User: The target is a DUF4170 domain-containing protein from Acetobacteraceae.

Target sequence: MNDPLASREIWVVWGGIFRDTSFTDLEAGTEELHGPFHSLADAEKVWLERMRRMVDIASHRLFVLRAVPAAGNTP

Starting nanobody, numbered sequentially along its chain: QVQLQESGGGLVQAGGSLRLSCAASGIFKDANAAAWYRQTPGKQRERIAIINESGLTIYVDSVKGRFTISRDDAKNTMYLQMNSLIPEDTAVYYCNLVNARRFDINVFWGRGTQVTVSS

Predicted complex (target, then binder):
């Protein structure tokens, strides 16, 4: 186990094909979740690969999301 | 509240160039990704270019090599440099901005700017 109190980043890449370009409702069966990643660079590598493959689908979108500790920091 | 305003559209001869700008009234520097879309009458809006906060870019094949997306976080502005324009590029161009840093996802759209390429 590495130092658990060191700044370990946790990133995920989440999204899919949405019903339209408001990006509010995912089309059934299209959700993607990739990760966890421990650096932005690793997450962006997957984001780039997946977004490029789906570039012609206007309602496809992936979000690079950083997790934050829940210990009193959740609004 | 982030508000987006596109500018730089207009009428241009085939083979010409235009630079579109997308000014954000809020905090553009917090955006994880920004994109340009375009829409022609009778067709669905298509995505043509994306740039993320690290400067990684993706283009559809129809504009690759001719269009360049860029961002200037200090000026809260995104750009689309459009070169070697052809009549098929005629469309309303929309800027799009996503702020998605902590599972708090916010998606913003501009009102669009018309680009017309004459032969």
């Amino acid at each position: 186990m590495n130092d658990p109190l060191a700044s370990r980043e946790i990133w995920v890449v989440w999204g899919g094909i949405f019903r339209d370009t408001s990006f509010t409702d995912l089309e059934a069966g299209t959700e993607e979740l990739h990760g966890p990643f421990h650096s932005l660079a690793d997450a962006e590598k997957v984001w780039l690969e997946r977004m490029r493959r789906m570039v012609d689908i206007a309602s496809h979108r992936l979000f690079v999301l950083r997790a934050v500790p829940a210990a009193g920091n959740t609004p | 509240q982030v508000q987006l305003q596109e500018s730089g559209g207009g009428l241009v001869q085939a083979g010409g160039s235009l630079r579109l700008s997308c000014a954000a009234s809020g905090i553009f520097k917090d955006a994880n990704a920004a994109a340009w879309y375009r829409q022609t009458p009778g067709k669905q809006r298509e995505r043509i270019a994306i740039i993320n906060e690290s400067g990684l870019t993706i283009y559809v094949d129809s504009v690759k090599g001719r269009f360049t997306i860029s961002r200037d976080d200090a000026k809260n502005t995104m750009y689309l440099q459009m070169n070697s324009l052809i009549p098929e590029d005629t469309a309303v161009y929309y800027c799009n901005l996503v702020n998605a840093r902590r599972f708090d996802i916010n998606v913003f759209w501009g009102r669009g700017t018309q680009v017309t390429v004459s032969s």

All structures and changes in binding here are predictions, not measurements.

What happens with glutamate in place of Phe103, in the binder's CDR3?

Advisor: The mutant ranks about the same. Phe103 rests against target Leu65, while glutamate finds no lasting partner, so that hydrophobic contact seems dispensable. The starting design remains the template.

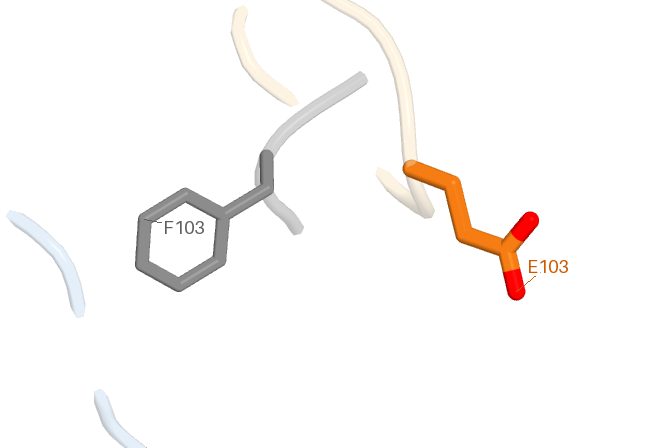
Glutamate (orange) in place of Phe103 (gray), with the old binder laid onto the new pose and no target residue (otherwise blue) near enough to draw. Throughout, dashed lines are the polar contacts of just the one model drawn; some don't hold up in repeat predictions, and the text doesn't count them.

User: And tryptophan in place of Ile58, in CDR2?

Advisor: It ranks far lower. Ile58 nestles against the target's helical residues Trp47, Leu48, Met51, Arg52 and Val55. With tryptophan, the binder cannot be placed reliably, perhaps because the double ring is too bulky for this spot.

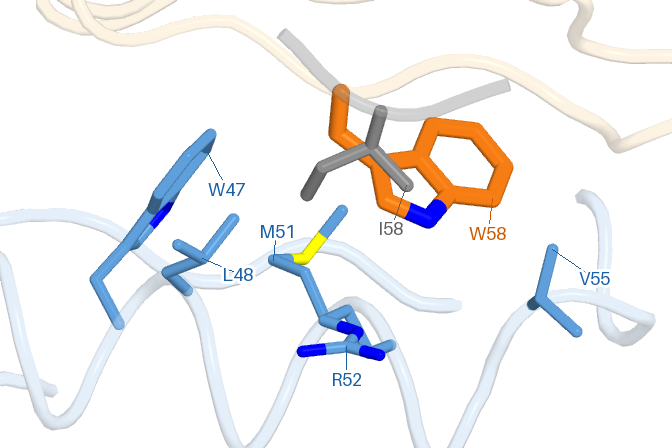
Tryptophan in place of Ile58, with target Trp47, Leu48, Met51, Arg52 and Val55.

User: What about valine in place of Leu56 in CDR2, with phenylalanine in place of Val107 in CDR3?

Advisor: This is a much poorer predicted binder. In the template, Leu56 lies against target Glu44 and Val107 against target Phe23. The mutant has no dependable pose, and neither mutation can be blamed alone.

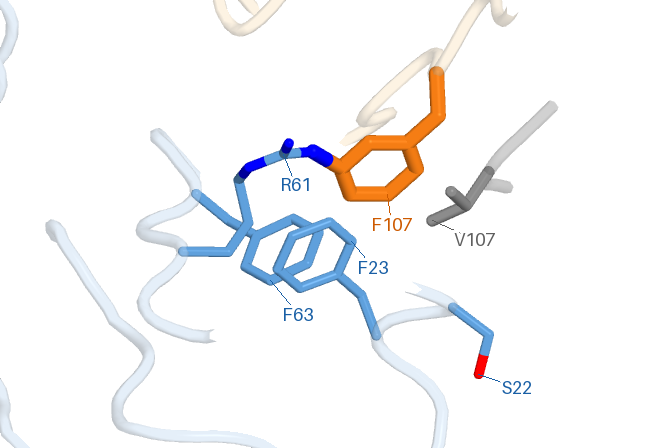
Phenylalanine in place of Val107, with target Ser22, Phe23, Arg61 and Phe63.

User: How does phenylalanine in place of Arg102, in CDR3, fare?

Advisor: The ranking hardly moves. Arginine has no persistent contact, and the new ring reaches target Val68 to no evident benefit. The template stays.

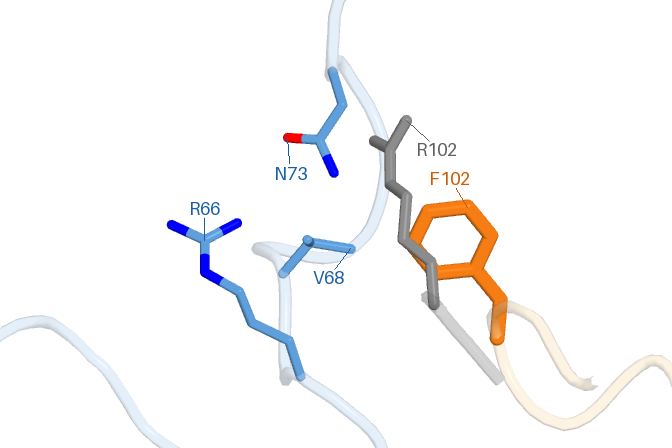
Phenylalanine in place of Arg102, with target Arg66, Val68 and Asn73.

User: And glutamate in place of Ala33, in CDR1?

Advisor: This mutant ranks higher and becomes the template. Alanine only grazes target Arg61. The longer, negatively charged glutamate forms a salt bridge with it, hydrogen-bonds to target Trp47, and lies against both that ring and target Phe63. Supplying a partner for the arginine's positive charge probably explains much of the gain.

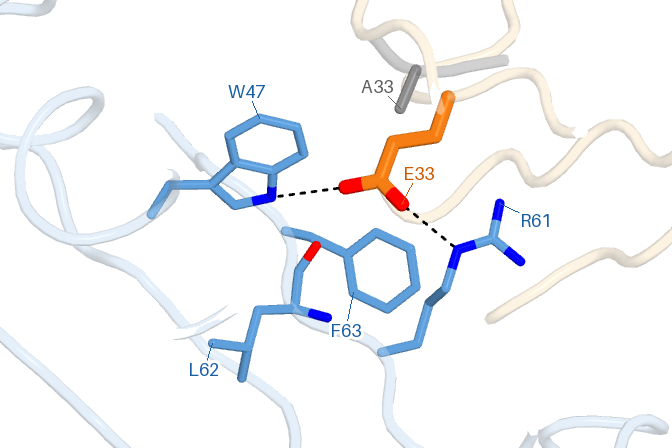
Glutamate in place of Ala33, with target Trp47, Arg61, Leu62 and Phe63.

User: What does leucine in place of Glu33 do?

Advisor: It makes a far poorer predicted binder. Leucine still touches target Trp47 and Arg61, but the salt bridge, the hydrogen bond and the contact with target Phe63 are gone. Similar bulk apparently cannot stand in for the carboxylate.

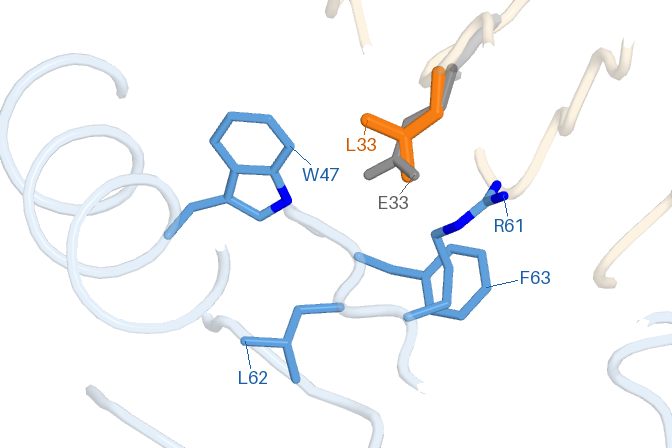
Leucine in place of Glu33, with target Trp47, Arg61, Leu62 and Phe63.

User: And methionine in place of Tyr59, in CDR2?

Advisor: It ranks about level with the template and is not kept. Both side chains merely brush target Val55, so little changes at the interface.

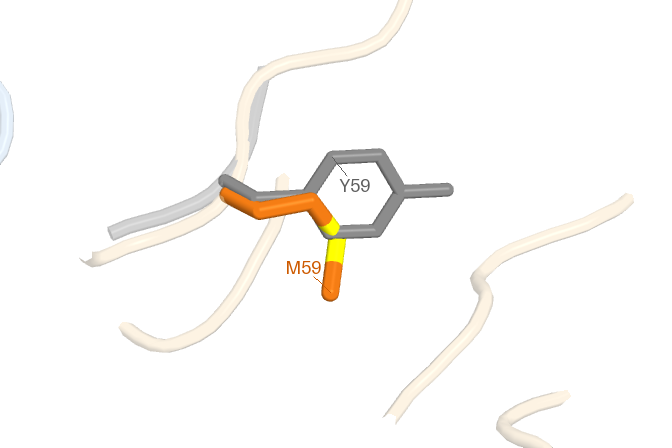
Methionine in place of Tyr59, with no target residue near enough to draw.

User: What about asparagine in place of Ile58?

Advisor: The mutant ranks lower. Asparagine keeps the contacts with target Met51 and Arg52 but loses Trp47, Leu48 and Val55. Binder Ile50 gains contact with target Met51, while binder Arg47 loses hydrogen bonds to the backbone of target Val55 and Ile57. A polar amide seems ill suited to this largely hydrophobic patch.

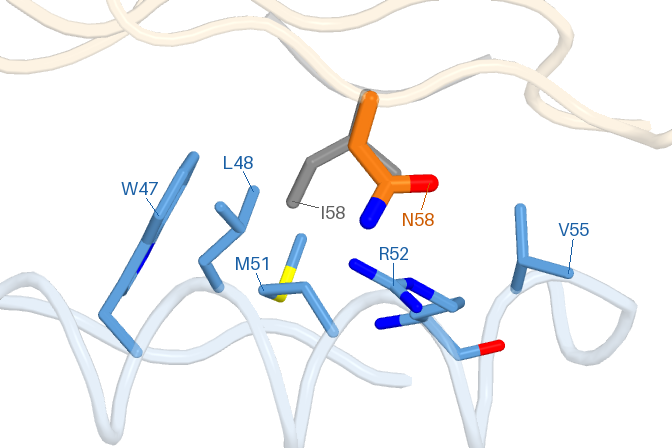
Asparagine in place of Ile58, with target Trp47, Leu48, Met51, Arg52 and Val55.

User: And lysine in place of Ser54, in CDR2?

Advisor: That gives a poorer predicted binder. Serine's hydrogen bond to target Glu44 becomes a salt bridge, but binder Asn52 loses its hydrogen bond to that glutamate, and binder Leu56 loses touch with it. Binder Ile50 also parts from target Arg61. The long lysine may disrupt more than its charge repays.

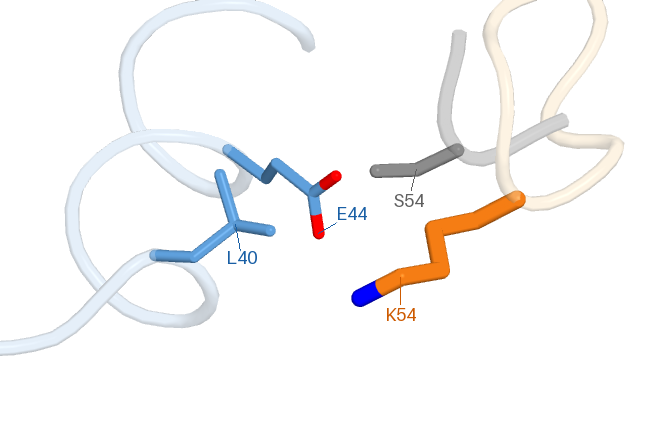
Lysine in place of Ser54, with target Leu40 and Glu44.

User: How about aspartate in place of Asn52, in the same loop?

Advisor: The rank is essentially unchanged, and the template stays. Aspartate still leans on target Trp47, but trades the hydrogen bond to target Glu44 for a close approach of like charges. Binder Glu53 picks up target Leu40, while binder Ile50 loses target Arg61. These contacts do not clearly explain why the charge is tolerated.

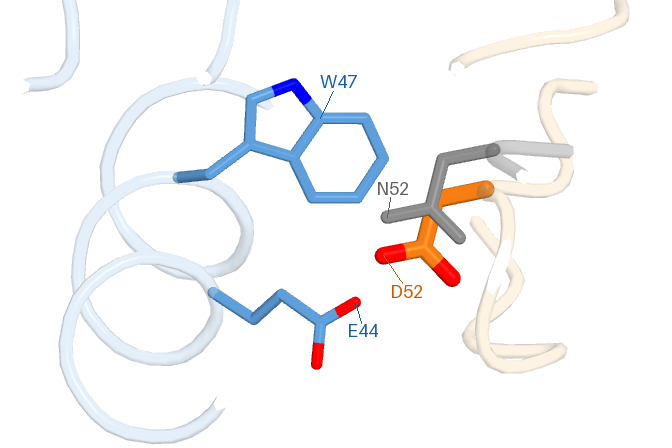
Aspartate in place of Asn52, with target Glu44 and Trp47.

User: What about valine in place of Ile58?

Advisor: Valine gives a better predicted binder, which is now the template. One carbon smaller, it keeps target Trp47, Met51, Arg52 and Val55 and gives up Leu48. Binder Ile50 gains target Met51, and binder Glu33 stops resting on target Trp47 while keeping its hydrogen bond. Given tryptophan and asparagine, this site seems to prefer a side chain both compact and hydrophobic.

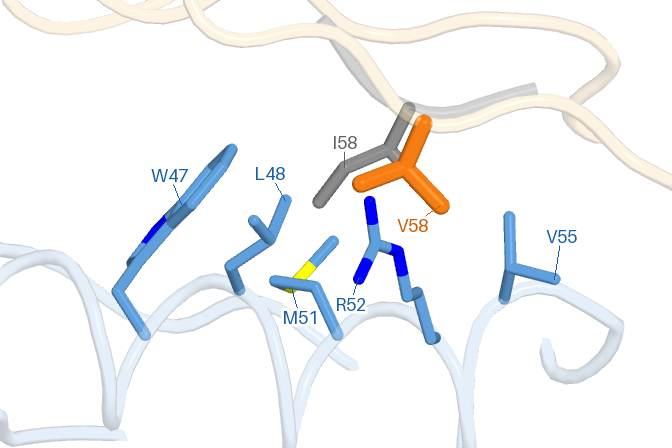
Valine in place of Ile58, with target Trp47, Leu48, Met51, Arg52 and Val55.

User: And tryptophan in place of Tyr59?

Advisor: It ranks lower. Either ring only skims target Val55, so the cost looks indirect: binder Tyr37 loses its hydrogen bond to the backbone of target Ala58, and binder Val98 loses contact with target Arg61.

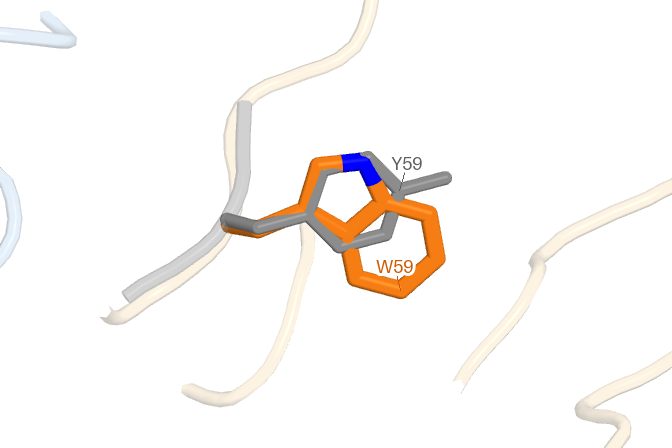
Tryptophan in place of Tyr59, with no target residue near enough to draw.

User: What happens with valine in place of Glu33 and tryptophan in place of Val107?

Advisor: The pair ranks far lower. Valine touches target Arg61 without a salt bridge, and the links to target Trp47 and Phe63 vanish. Trp107 keeps the contact with target Phe23, and binder Arg47 gains one with target Ala58. Losing the acid is a likely cause, as with leucine, though the two mutations are not separated.

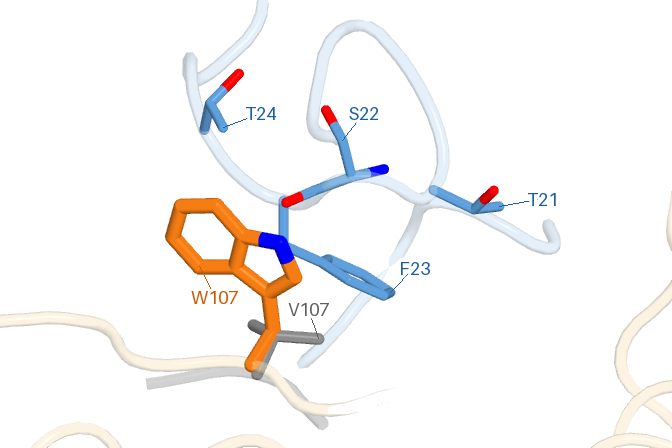
Tryptophan in place of Val107, with target Thr21, Ser22, Phe23 and Thr24.

User: And asparagine in place of Asp30 in CDR1, with isoleucine in place of Glu53 in CDR2?

Advisor: Predicted binding is much the same, and neither is carried forward. These positions make no sustained contact with the target before or after, which may be why their charges matter little.

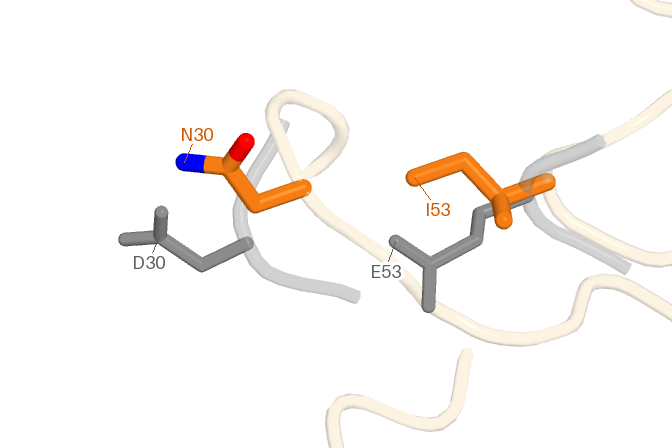
Asparagine in place of Asp30 and isoleucine in place of Glu53, with no target residue near enough to draw.

User: What about tryptophan in place of Glu33, with isoleucine in place of Tyr59?

Advisor: This mutant ranks far below the template. Glu33 engages target Trp47, Arg61 and Phe63, whereas Tyr59 scarcely meets target Val55. Swapping the acid for a large ring is the likelier culprit, but the mutations come together and the new pose is too uncertain to read.

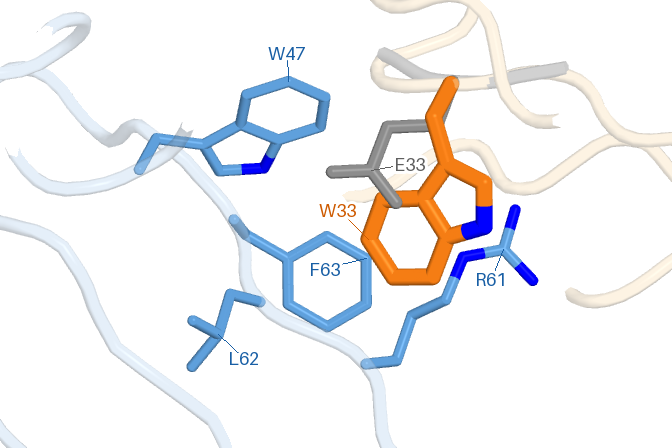
Tryptophan in place of Glu33, with the mutant laid onto the template's pose beside target Trp47, Arg61, Leu62 and Phe63.

User: And aspartate in place of Glu33?

Advisor: The two rank about equally, so glutamate stays. The shorter aspartate keeps the salt bridge to target Arg61, but loses the hydrogen bond to target Trp47 and the contact with Phe63. That suggests the charge pairing is what counts most here.

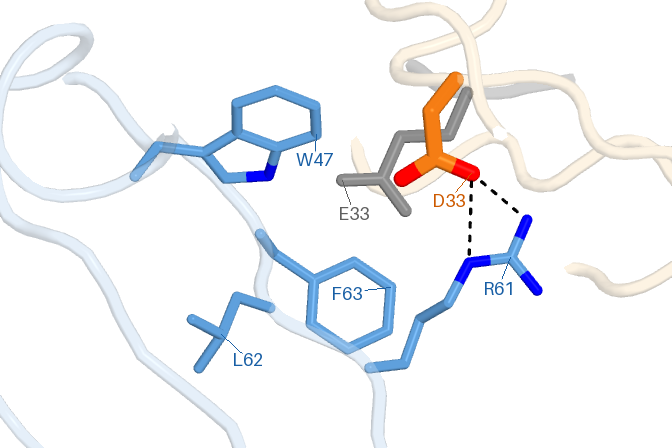
Aspartate in place of Glu33, with target Trp47, Arg61, Leu62 and Phe63.

User: How does tyrosine in place of Asn96, in CDR3, fare?

Advisor: It is a much poorer predicted binder. Asparagine hydrogen-bonds to target Arg61, whereas tyrosine lies against target Phe23. Hydrogen bonds from binder Glu33 to target Trp47 and from binder Tyr37 to target Arg61 also go. Binder Ile50 gains target Val55, and binder Arg47 no longer sits near the like charge of target Arg61, but neither appears to offset the disturbed polar network.

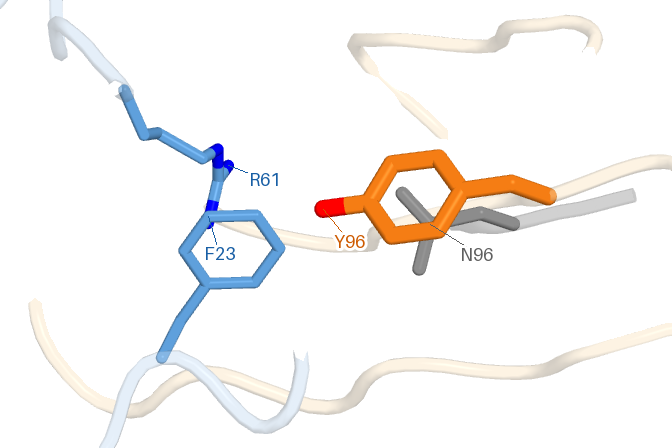
Tyrosine in place of Asn96, with target Phe23 and Arg61.

User: What about alanine in place of Val98 and arginine in place of Asn99, both in CDR3?

Advisor: Together they rank higher, and both enter the template. Alanine keeps valine's contact with target Phe63 but not with Arg61, and position 99 has no stable partner either way. Binder Asn32 gains target Phe63, and binder Val107 gains target Ser22. Binder Tyr37 loses its hydrogen bond to target Arg61, and binder Trp109 no longer rests on target Thr21. The loop may settle differently, but neither mutation can take the credit alone.

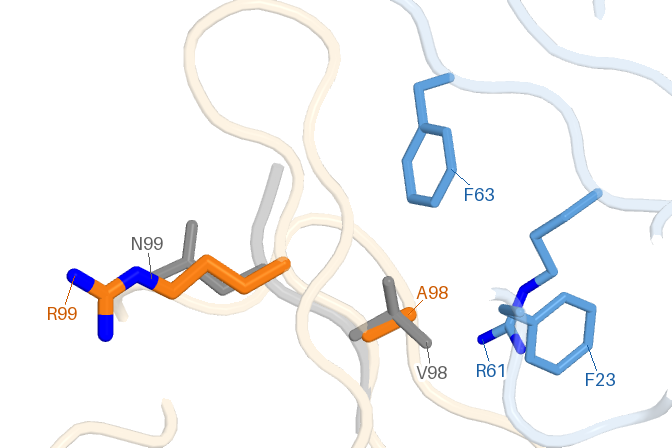
Alanine in place of Val98 and arginine in place of Asn99, with target Phe23, Arg61 and Phe63.

User: And leucine in place of Asn96?

Advisor: Leucine ranks far lower. Like tyrosine, it exchanges the hydrogen bond to target Arg61 for contact with target Phe23. Binder Glu33 and Ala98 also lose target Phe63, and binder Ile50 loses target Arg61. Both replacements point to a need for a small polar side chain here.

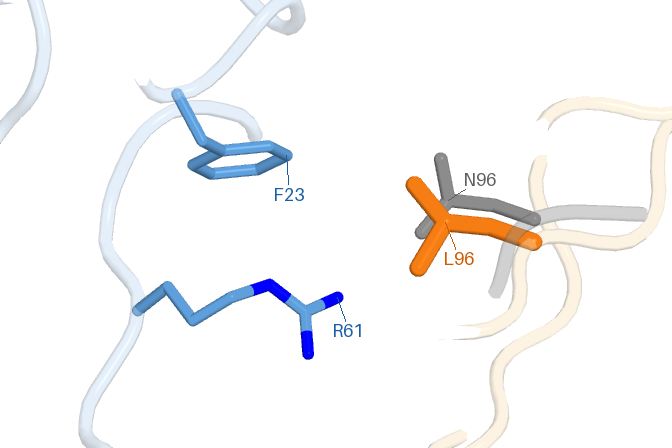
Leucine in place of Asn96, with target Phe23 and Arg61.

User: Which design is best overall?

Advisor: It is the template with glutamate in place of Ala33, valine in place of Ile58, alanine in place of Val98 and arginine in place of Asn99. It ranks far higher than the start, and its interface is predicted with confidence.

Its sequence: QVQLQESGGGLVQAGGSLRLSCAASGIFKDANEAAWYRQTPGKQRERIAIINESGLTVYVDSVKGRFTISRDDAKNTMYLQMNSLIPEDTAVYYCNLARARRFDINVFWGRGTQVTVSS

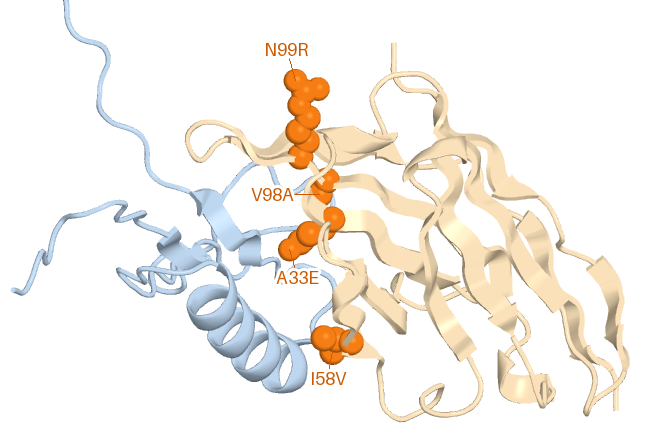
The whole final complex, with the target pale blue, the binder pale orange and the side chains that differ from the start as orange spheres.

User: What does this target want from a binder?

Advisor: The predictions favor polar partners for target Arg61: an acid at binder position 33, either glutamate or aspartate, and a small hydrogen-bonding asparagine at 96. Against the target's helical patch around Trp47, Met51 and Val55, they favor a compact hydrophobic residue at binder position 58, with valine the best of those tried. Binder Ser54 suits target Glu44 better than lysine does, and binder Ala98 and Arg99 are favored as a pair.

In the modelled complex, the binder's framework residues Tyr37, Arg47 and Trp109 also hydrogen-bond to the target backbone, and binder Ile105 covers target Trp14, Phe18 and Phe63, though no mutant tests these positions.

The predictions argue against swapping the polar residues at binder positions 33 and 96 for hydrophobic ones, putting a bulky or polar side chain at 58, or placing tryptophan at 59.